# Swapping side chains on a nanobody against a bacterial mRNA interferase

The starting design is a 118-residue nanobody that meets its target, a bacterial mRNA interferase, with both its CDR loops and its framework.

Target sequence: MHRGEIYLVDLRNPVGSEQSGVRPAVIVQNEVGNAHSPTTIICPLTSQVKNMGATHVTLSPDDCGILKESTVLCEQVRVIDKSRIRNKVGEIRNKEKIEAINQKLLISIGII

Starting nanobody: QVQLVESGGGLVQAGGSLRLSCAASGSISSIYSMGWYRQAPGKERELVAAIRIATGITYYADSVKGRFTISRDNAKNTVYLQMNSLKPEDTAVYYCAAISRTGLTYYWGQGTQVTVSS

In silico complex, binder last:
């Protein structure tokens, strides 16, 4: 798995307002961690956002080969065990969208 | 609940054509888009083509543009993948997939083998 790839991820047993269920998520962990760690870092996707938040990035099928336009929730970045990962469903090909995700992650953790 | 059943796979020589079919049944009104993924041995699954059910807007992976065509027959709730000018690199298991209108549920077929011999 590599940064920018989109997998179905099993996020069952959420708490509160966490994104839950089996849903698409983008890999945002560095490549050394992706190769060697039992865990990775993801941002979940949703298609149910009515208003664009400051830490959201939209992805179209043209951006990443997914079946429905979706929003990356960078504020919900989290670690997962790789055992939660299911099928690959896409990969972000649009470099501007990757950079947008990078910026939204920095915003999400208070750097900018 | 949606069930997807693929058909039309097989063995074909390079340069040939195949047409895959995917019939949907069950809660079909809940489907937003349908498409075809493929997975070659030792590789990860990739989206090949997709069609938005309500609008007919299509997507194609770069590796298949100009050779593959996705279409839908709304009366039969069936999606087709017409594959022309097939190459050995197109050899894979082809999976029909659908996503619900909420974007939360993916449905998958069992897959159909496509083998392109040189």
């Amino acid at each position: 798995m590599h940064r920018g790839e989109i997998y179905l991820v099993d996020l069952r047993n959420p708490v509160g307002s966490e994104q839950s269920g089996v849903r698409p998520a983008v890999i945002v962990q560095n490549e050394v961690g992706n190769a060697h760690s039992p865990t990775t870092i993801i941002c979940p996707l949703t298609s149910q956002v009515k208003n664009m938040g400051a830490t959201h990035v939209t992805l179209s099928p043209d951006d990443c080969g997914i079946l429905k336009e979706s929003t990356v929730l960078c504020e919900q970045v989290r670690v997962i065990d790789k055992s939660r990962i299911r099928n690959k469903v896409g990969e972000i090909r649009n470099k501007e969208k990757i950079e947008a995700i990078n910026q939204k992650l920095l915003i999400s953790i208070g750097i900018i | 609940q949606v069930q997807l059943v693929e058909s039309g796979g097989g063995l074909v020589q390079a340069g040939g054509s195949l047409r895959l079919s995917c019939a949907a049944s069950g809660s079909i009104s809940s489907i937003y888009s349908m498409g075809w993924y493929r997975q070659a041995p030792g590789k990860e699954r990739e989206l090949v083509a997709a069609i938005r059910i309500a609008t007919g807007i299509t997507y194609y992976a770069d590796s298949v543009k100009g050779r593959f065509t996705i279409s839908r027959d709304n009366a039969k709730n069936t999606v087709y993948l017409q594959m022309n000018s097939l190459k050995p690199e197109d050899t894979a298991v082809y999976y029909c997939a659908a996503i619900s209108r909420t974007g939360l549920t993916y449905y998958w077929g069992q897959g159909t083998q496509v083998t392109v011999s040189s």

Residues are numbered sequentially along each chain, not by an antibody scheme. The nanobody's CDR1 and CDR3 meet the target loop carrying Leu67 and Lys68, and CDR2 lies by the target's Pro61 and Asp62. Framework residues reach the target's Ile66, Lys88 and Val89. All structures and binding effects here are model predictions, and experiments might show otherwise.

## T102N

Thr102, in the nanobody's CDR3, hydrogen-bonds through its backbone to the target's Ser47. What does asparagine do here?

The swap is expected to help. Asn102 keeps the same bond, so the contacts leave the gain unexplained. This candidate becomes the current lead.

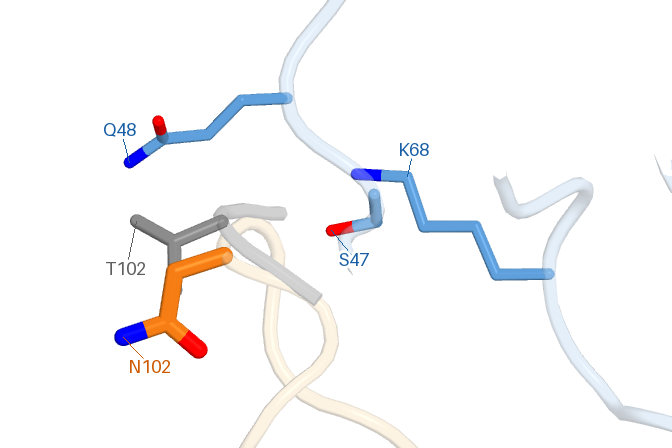
T102N beside the target's Ser47, Gln48 and Lys68, with the old side chain gray, the new one orange and target residues blue. These views use one predicted model apiece and draw its polar contacts as dashes; only those that persist from model to model count as bonds in the text.

## G35L

Gly35 of CDR1 only grazes the target's Leu67. How does leucine compare?

It is predicted to be severely damaging, and the nanobody can no longer be placed reliably on the target. There is probably no room for so large a side chain.

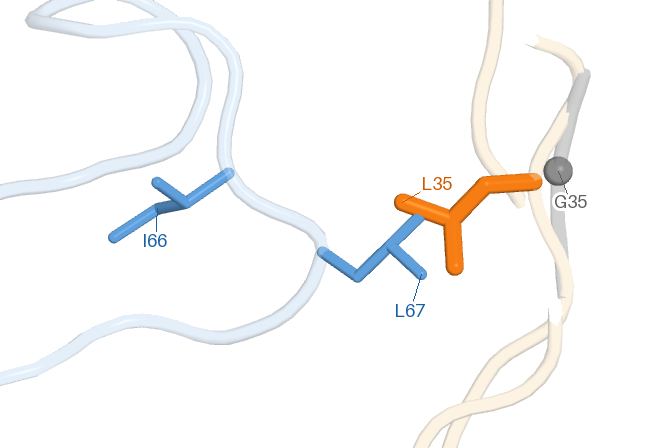
G35L overlaid on the earlier pose, near the target's Ile66 and Leu67.

## Y106N

Tyr106 of CDR3 rests against the target's Leu8, Leu67 and Val89. What follows from a change to asparagine?

Binding is predicted to diminish sharply, with no dependable bound arrangement. A short polar amide is likely a poor cover for three hydrophobic side chains.

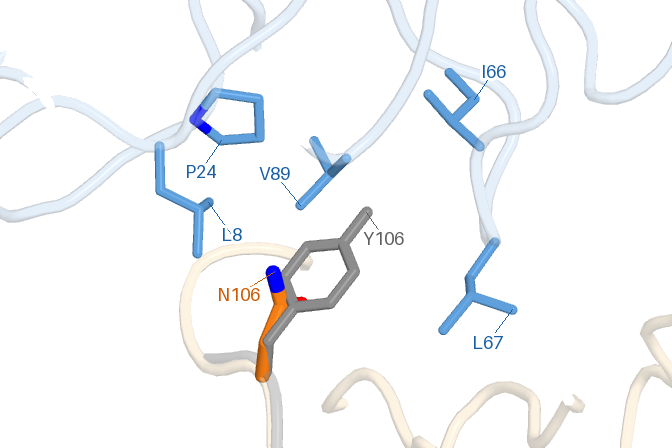
Y106N overlaid on the earlier pose, among the target's Leu8, Leu67 and Val89.

## Y106R

How does arginine fare in place of Tyr106, against the same three target residues?

This swap is expected to hurt badly, again leaving the pose uncertain. Arginine has length, but it would presumably bring a charge into a greasy patch.

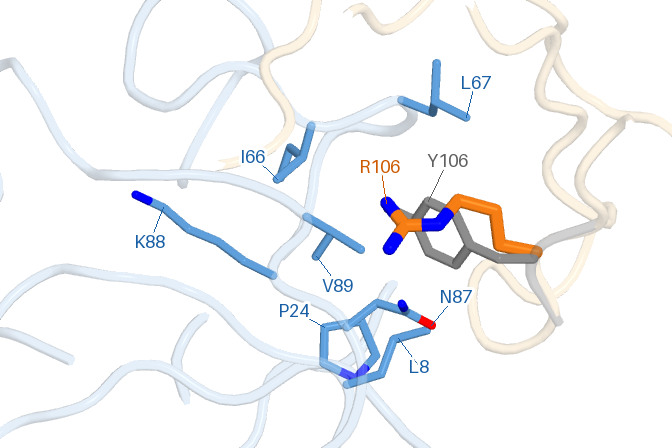
Y106R overlaid on the earlier pose, with the target's Leu8, Leu67, Lys88 and Val89.

## G103S

Gly103 of CDR3 makes a backbone hydrogen bond to the target's Ser47. What happens when it becomes serine?

Serine is predicted to boost binding, and Y32 aside, much of the surrounding contact pattern shifts. The backbones of Ser103 and Ser100 now bond to the target's Lys68. The nanobody's Asn102 switches from Ser47 to Gln48, and its Leu104 moves from Arg23 to Pro24. Replacing a flexible glycine may settle the loop into a better fit. The current lead is now T102N/G103S.

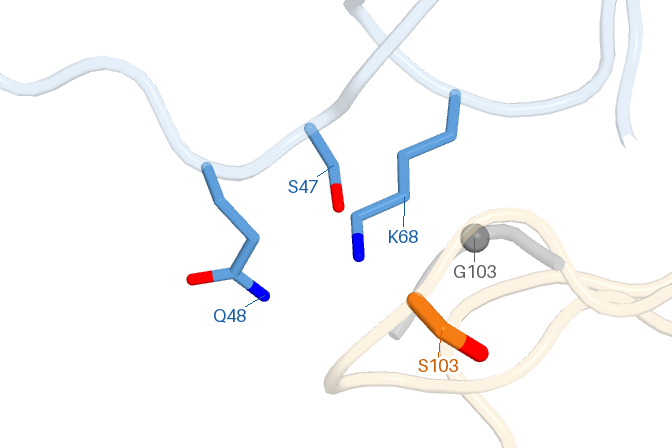
G103S with the target's Ser47, Gln48 and Lys68.

## Y106T

In the current lead, Tyr106 touches the target's Leu8, Leu67 and Val89 and also hydrogen-bonds to the Leu67 backbone. What is the effect of threonine?

The candidate is predicted to be strongly deleterious, and no trustworthy pose emerges. Threonine keeps a hydroxyl but is probably too short to span the patch.

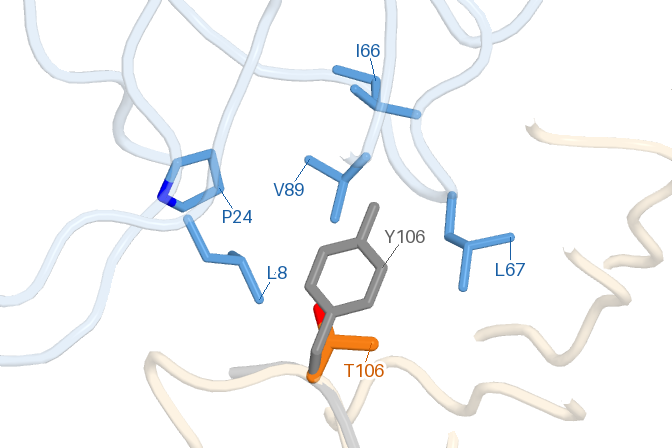
Y106T overlaid on the earlier pose, near the target's Leu8, Leu67 and Val89.

## L104T

Leu104 of CDR3 nestles among the target's Pro24, Leu45, Thr46, Ser47, Lys68 and Ser70. How does threonine do in its place?

It is expected to hurt. Thr104 retains only Pro24 and Thr46, although the nanobody's Tyr59 picks up the target's Gly65. The smaller, more polar side chain seems to leave this site underfilled.

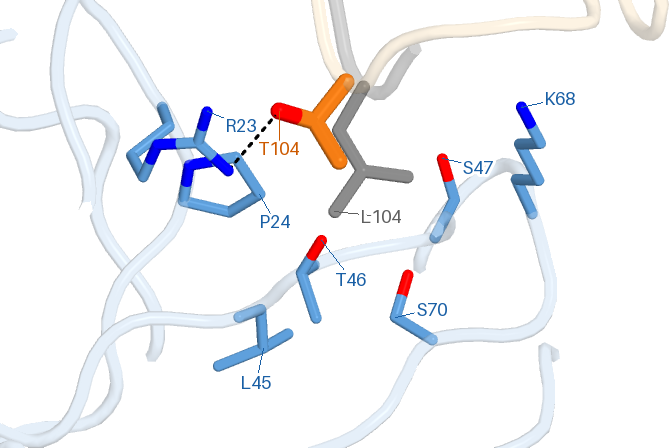
L104T with the target's Pro24, Leu45, Thr46, Ser47, Lys68 and Ser70.

## S103L

The backbone of the nanobody's Ser103 bonds to the target's Lys68. What does leucine change?

A large drop in binding is predicted. Leu103 merely brushes Ser47 and Lys68, while the nanobody's Asn102 loses its bond to Gln48 and its Leu104 leaves Ser70. Since serine outperforms both glycine and leucine, the loop may need a small side chain here.

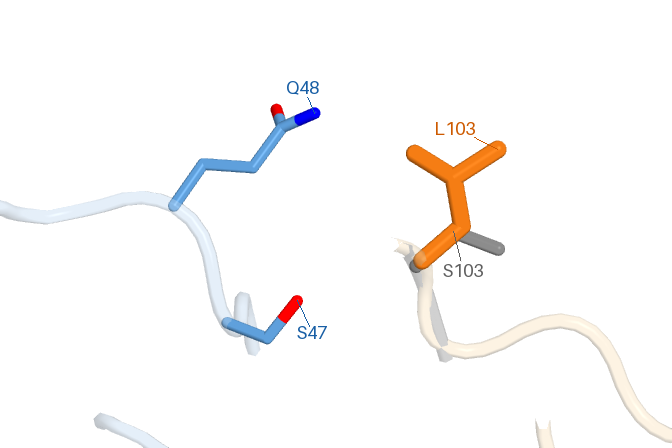
S103L next to the target's Ser47 and Gln48.

## Y32D

Tyr32 of CDR1 lies against the target's Lys68. How does aspartate compare?

Aspartate is predicted to be advantageous. It still touches Lys68, and the nanobody's Ser33 gains contact with Leu67. In CDR3, Asn102 regains its bond to Ser47, while Ser100, Arg101 and Ser103 lose their backbone bonds to Lys68. A negative charge near the lysine plausibly helps, though no salt bridge is seen. Y32D/T102N/G103S becomes the current lead.

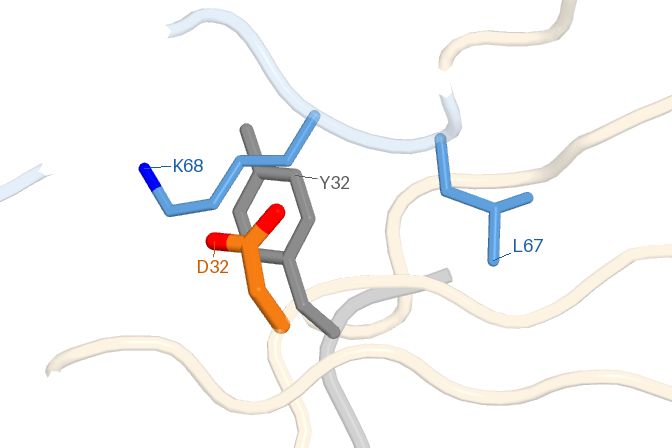
Y32D beside the target's Leu67 and Lys68.

## I99W

Ile99 of CDR3 sits against the target's Leu67 and Lys68. What comes of tryptophan there?

The swap is expected to hurt greatly. Trp99 gives up Leu67 for Ser47, the nanobody's Leu104 slips from Pro24 and Leu45 toward Arg23, and its Asn102 loses the Ser47 bond. Lys68 gains a salt bridge with the nanobody's Asp32 but also comes near its like-charged Arg52. The bulky ring probably pushes CDR3 out of place.

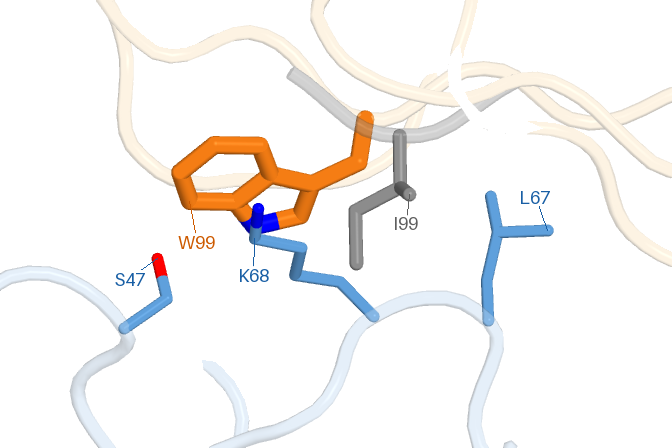
I99W with the target's Ser47, Leu67 and Lys68.

## I28V

Ile28 of CDR1 has no lasting contact with the target. What does valine do?

The change is predicted to be neutral. Val28 also stays clear of the target, which likely explains the lack of effect. The current lead keeps isoleucine.

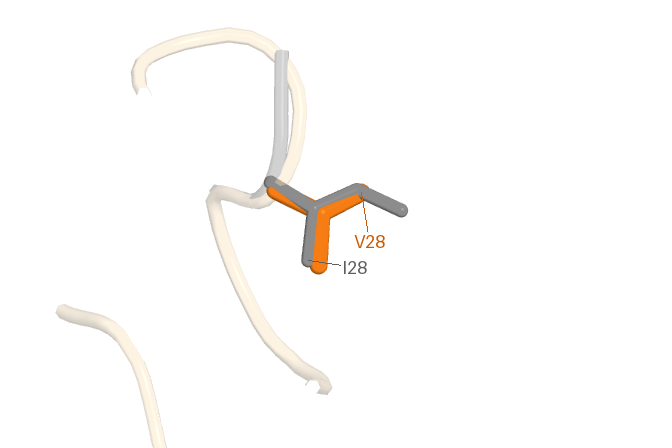
I28V, with no target residue close enough to draw.

## S33I

Ser33 of CDR1 touches the target's Leu67. How does isoleucine fare?

It is predicted to diminish binding. Ile33 reaches both Leu67 and Lys68, and Lys68 forms a salt bridge with the nanobody's Asp32 and bonds to the backbones of its Ser100 and Arg101. However, Asn102 loses its bond to the target's Ser47. The extra bulk may shift the fit at a cost these additions cannot repay.

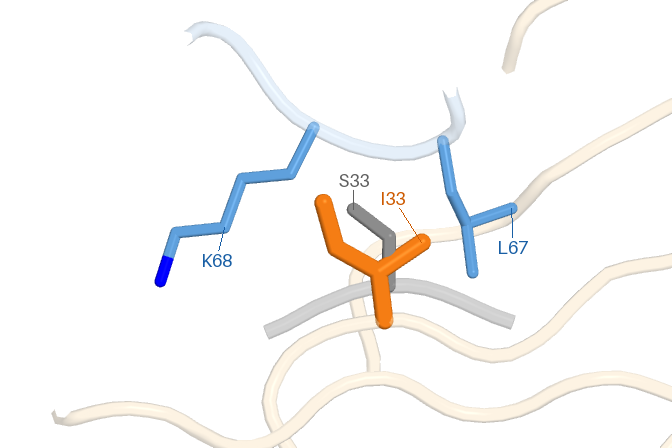
S33I against the target's Leu67 and Lys68.

## Y106H

Tyr106 still covers the target's Leu8, Leu67 and Val89 and bonds to the Leu67 backbone. What happens with histidine?

Histidine is predicted to be highly damaging, with no convincing placement of the nanobody. Its ring is smaller and more polar than tyrosine's, so aromatic character alone appears insufficient.

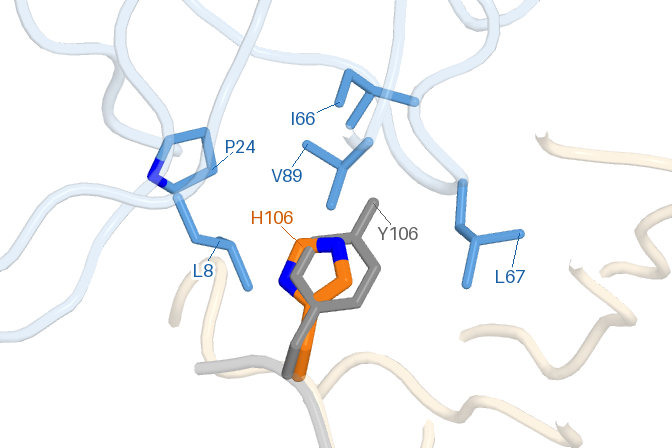
Y106H overlaid on the earlier pose, by the target's Leu8, Leu67 and Val89.

## D32A

The nanobody's Asp32 contacts the target's Lys68. What is the effect of alanine?

Alanine is expected to hurt, although it still touches Lys68. Aspartate thus outperforms both a larger and a smaller uncharged residue, which suggests that its charge matters.

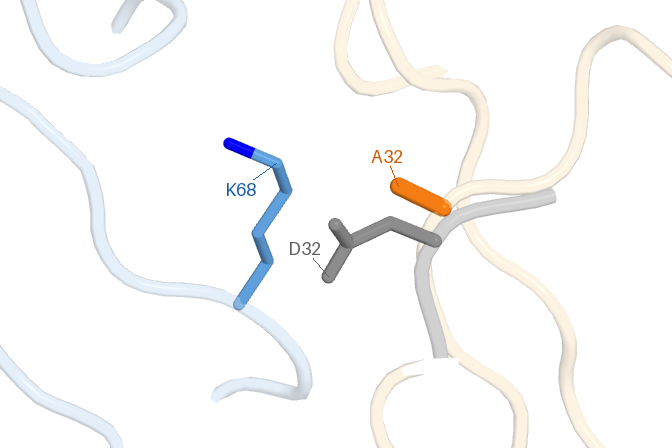
D32A beside the target's Lys68.

## S33L

How does leucine do in place of the nanobody's Ser33, which rests on the target's Leu67?

It is predicted to be very deleterious, more so than isoleucine. Leu33 touches Lys68 instead of Leu67, and the framework's Tyr37 loses Leu67 too. As with isoleucine, Lys68 gains bonds and Asn102 loses its bond to Ser47. Both swaps suggest crowding, with leucine also loosening the nanobody's hold on Leu67.

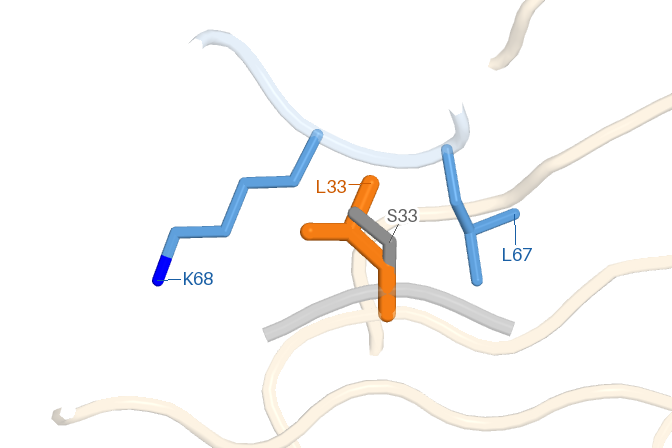
S33L near the target's Leu67 and Lys68.

## Y106M

What does methionine do in place of Tyr106, with its contacts to the target's Leu8, Leu67 and Val89?

Predicted binding diminishes steeply. Met106 keeps Leu8 and Val89 but neither touches nor hydrogen-bonds to Leu67. The target's Lys68 pairs with the nanobody's Asp32 while also nearing its positive Arg52, and the Ser103 backbone bonds to the target's Arg23. Hydrophobicity alone seems unable to replace tyrosine's broad ring and hydroxyl.

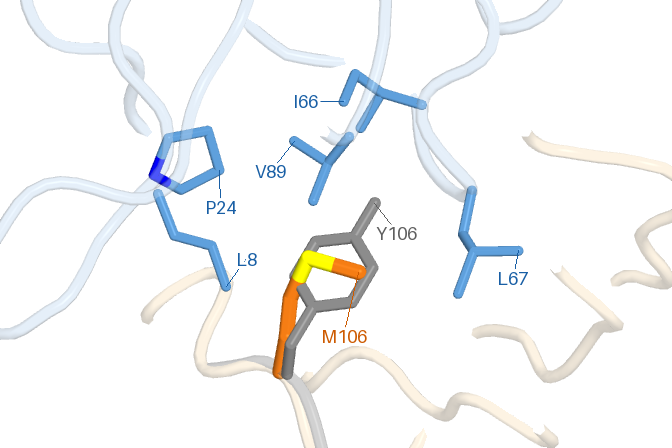
Y106M among the target's Leu8, Leu67 and Val89.

## What the target wants from a binder

The best design is Y32D/T102N/G103S. It is predicted to bind far better than the start, with moderate confidence in the modelled interface.

Final nanobody: QVQLVESGGGLVQAGGSLRLSCAASGSISSIDSMGWYRQAPGKERELVAAIRIATGITYYADSVKGRFTISRDNAKNTVYLQMNSLKPEDTAVYYCAAISRNSLTYYWGQGTQVTVSS

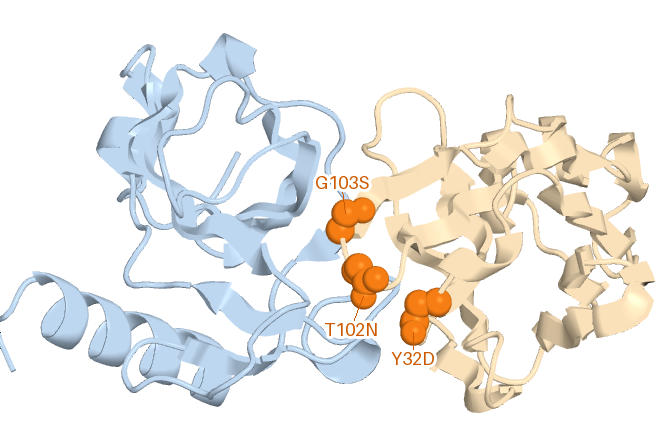
The final complex, with the target pale blue, the nanobody pale orange and the side chains that differ from the start as orange spheres.

The predictions favor thorough coverage of the target's Leu8, Leu67 and Val89. Tyrosine at nanobody position 106 provides it, and no replacement tried comes close. Ile99 and the framework's Tyr37 and Trp108 share this patch, though the latter two are untested. Leu104 supplies hydrophobic bulk against the target's Pro24 and Leu45.

Around the target's Ser47, Gln48 and Lys68, the predictions favor compact polar residues on the nanobody: aspartate at 32, asparagine at 102 and serine at 103. They disfavor large hydrophobic side chains at 33, 35 and 103, tryptophan at 99, and shrinking 104 to threonine. An added contact is no guarantee of a gain, since the salt bridge from Asp32 to Lys68 appears only in candidates predicted to bind worse than the best design.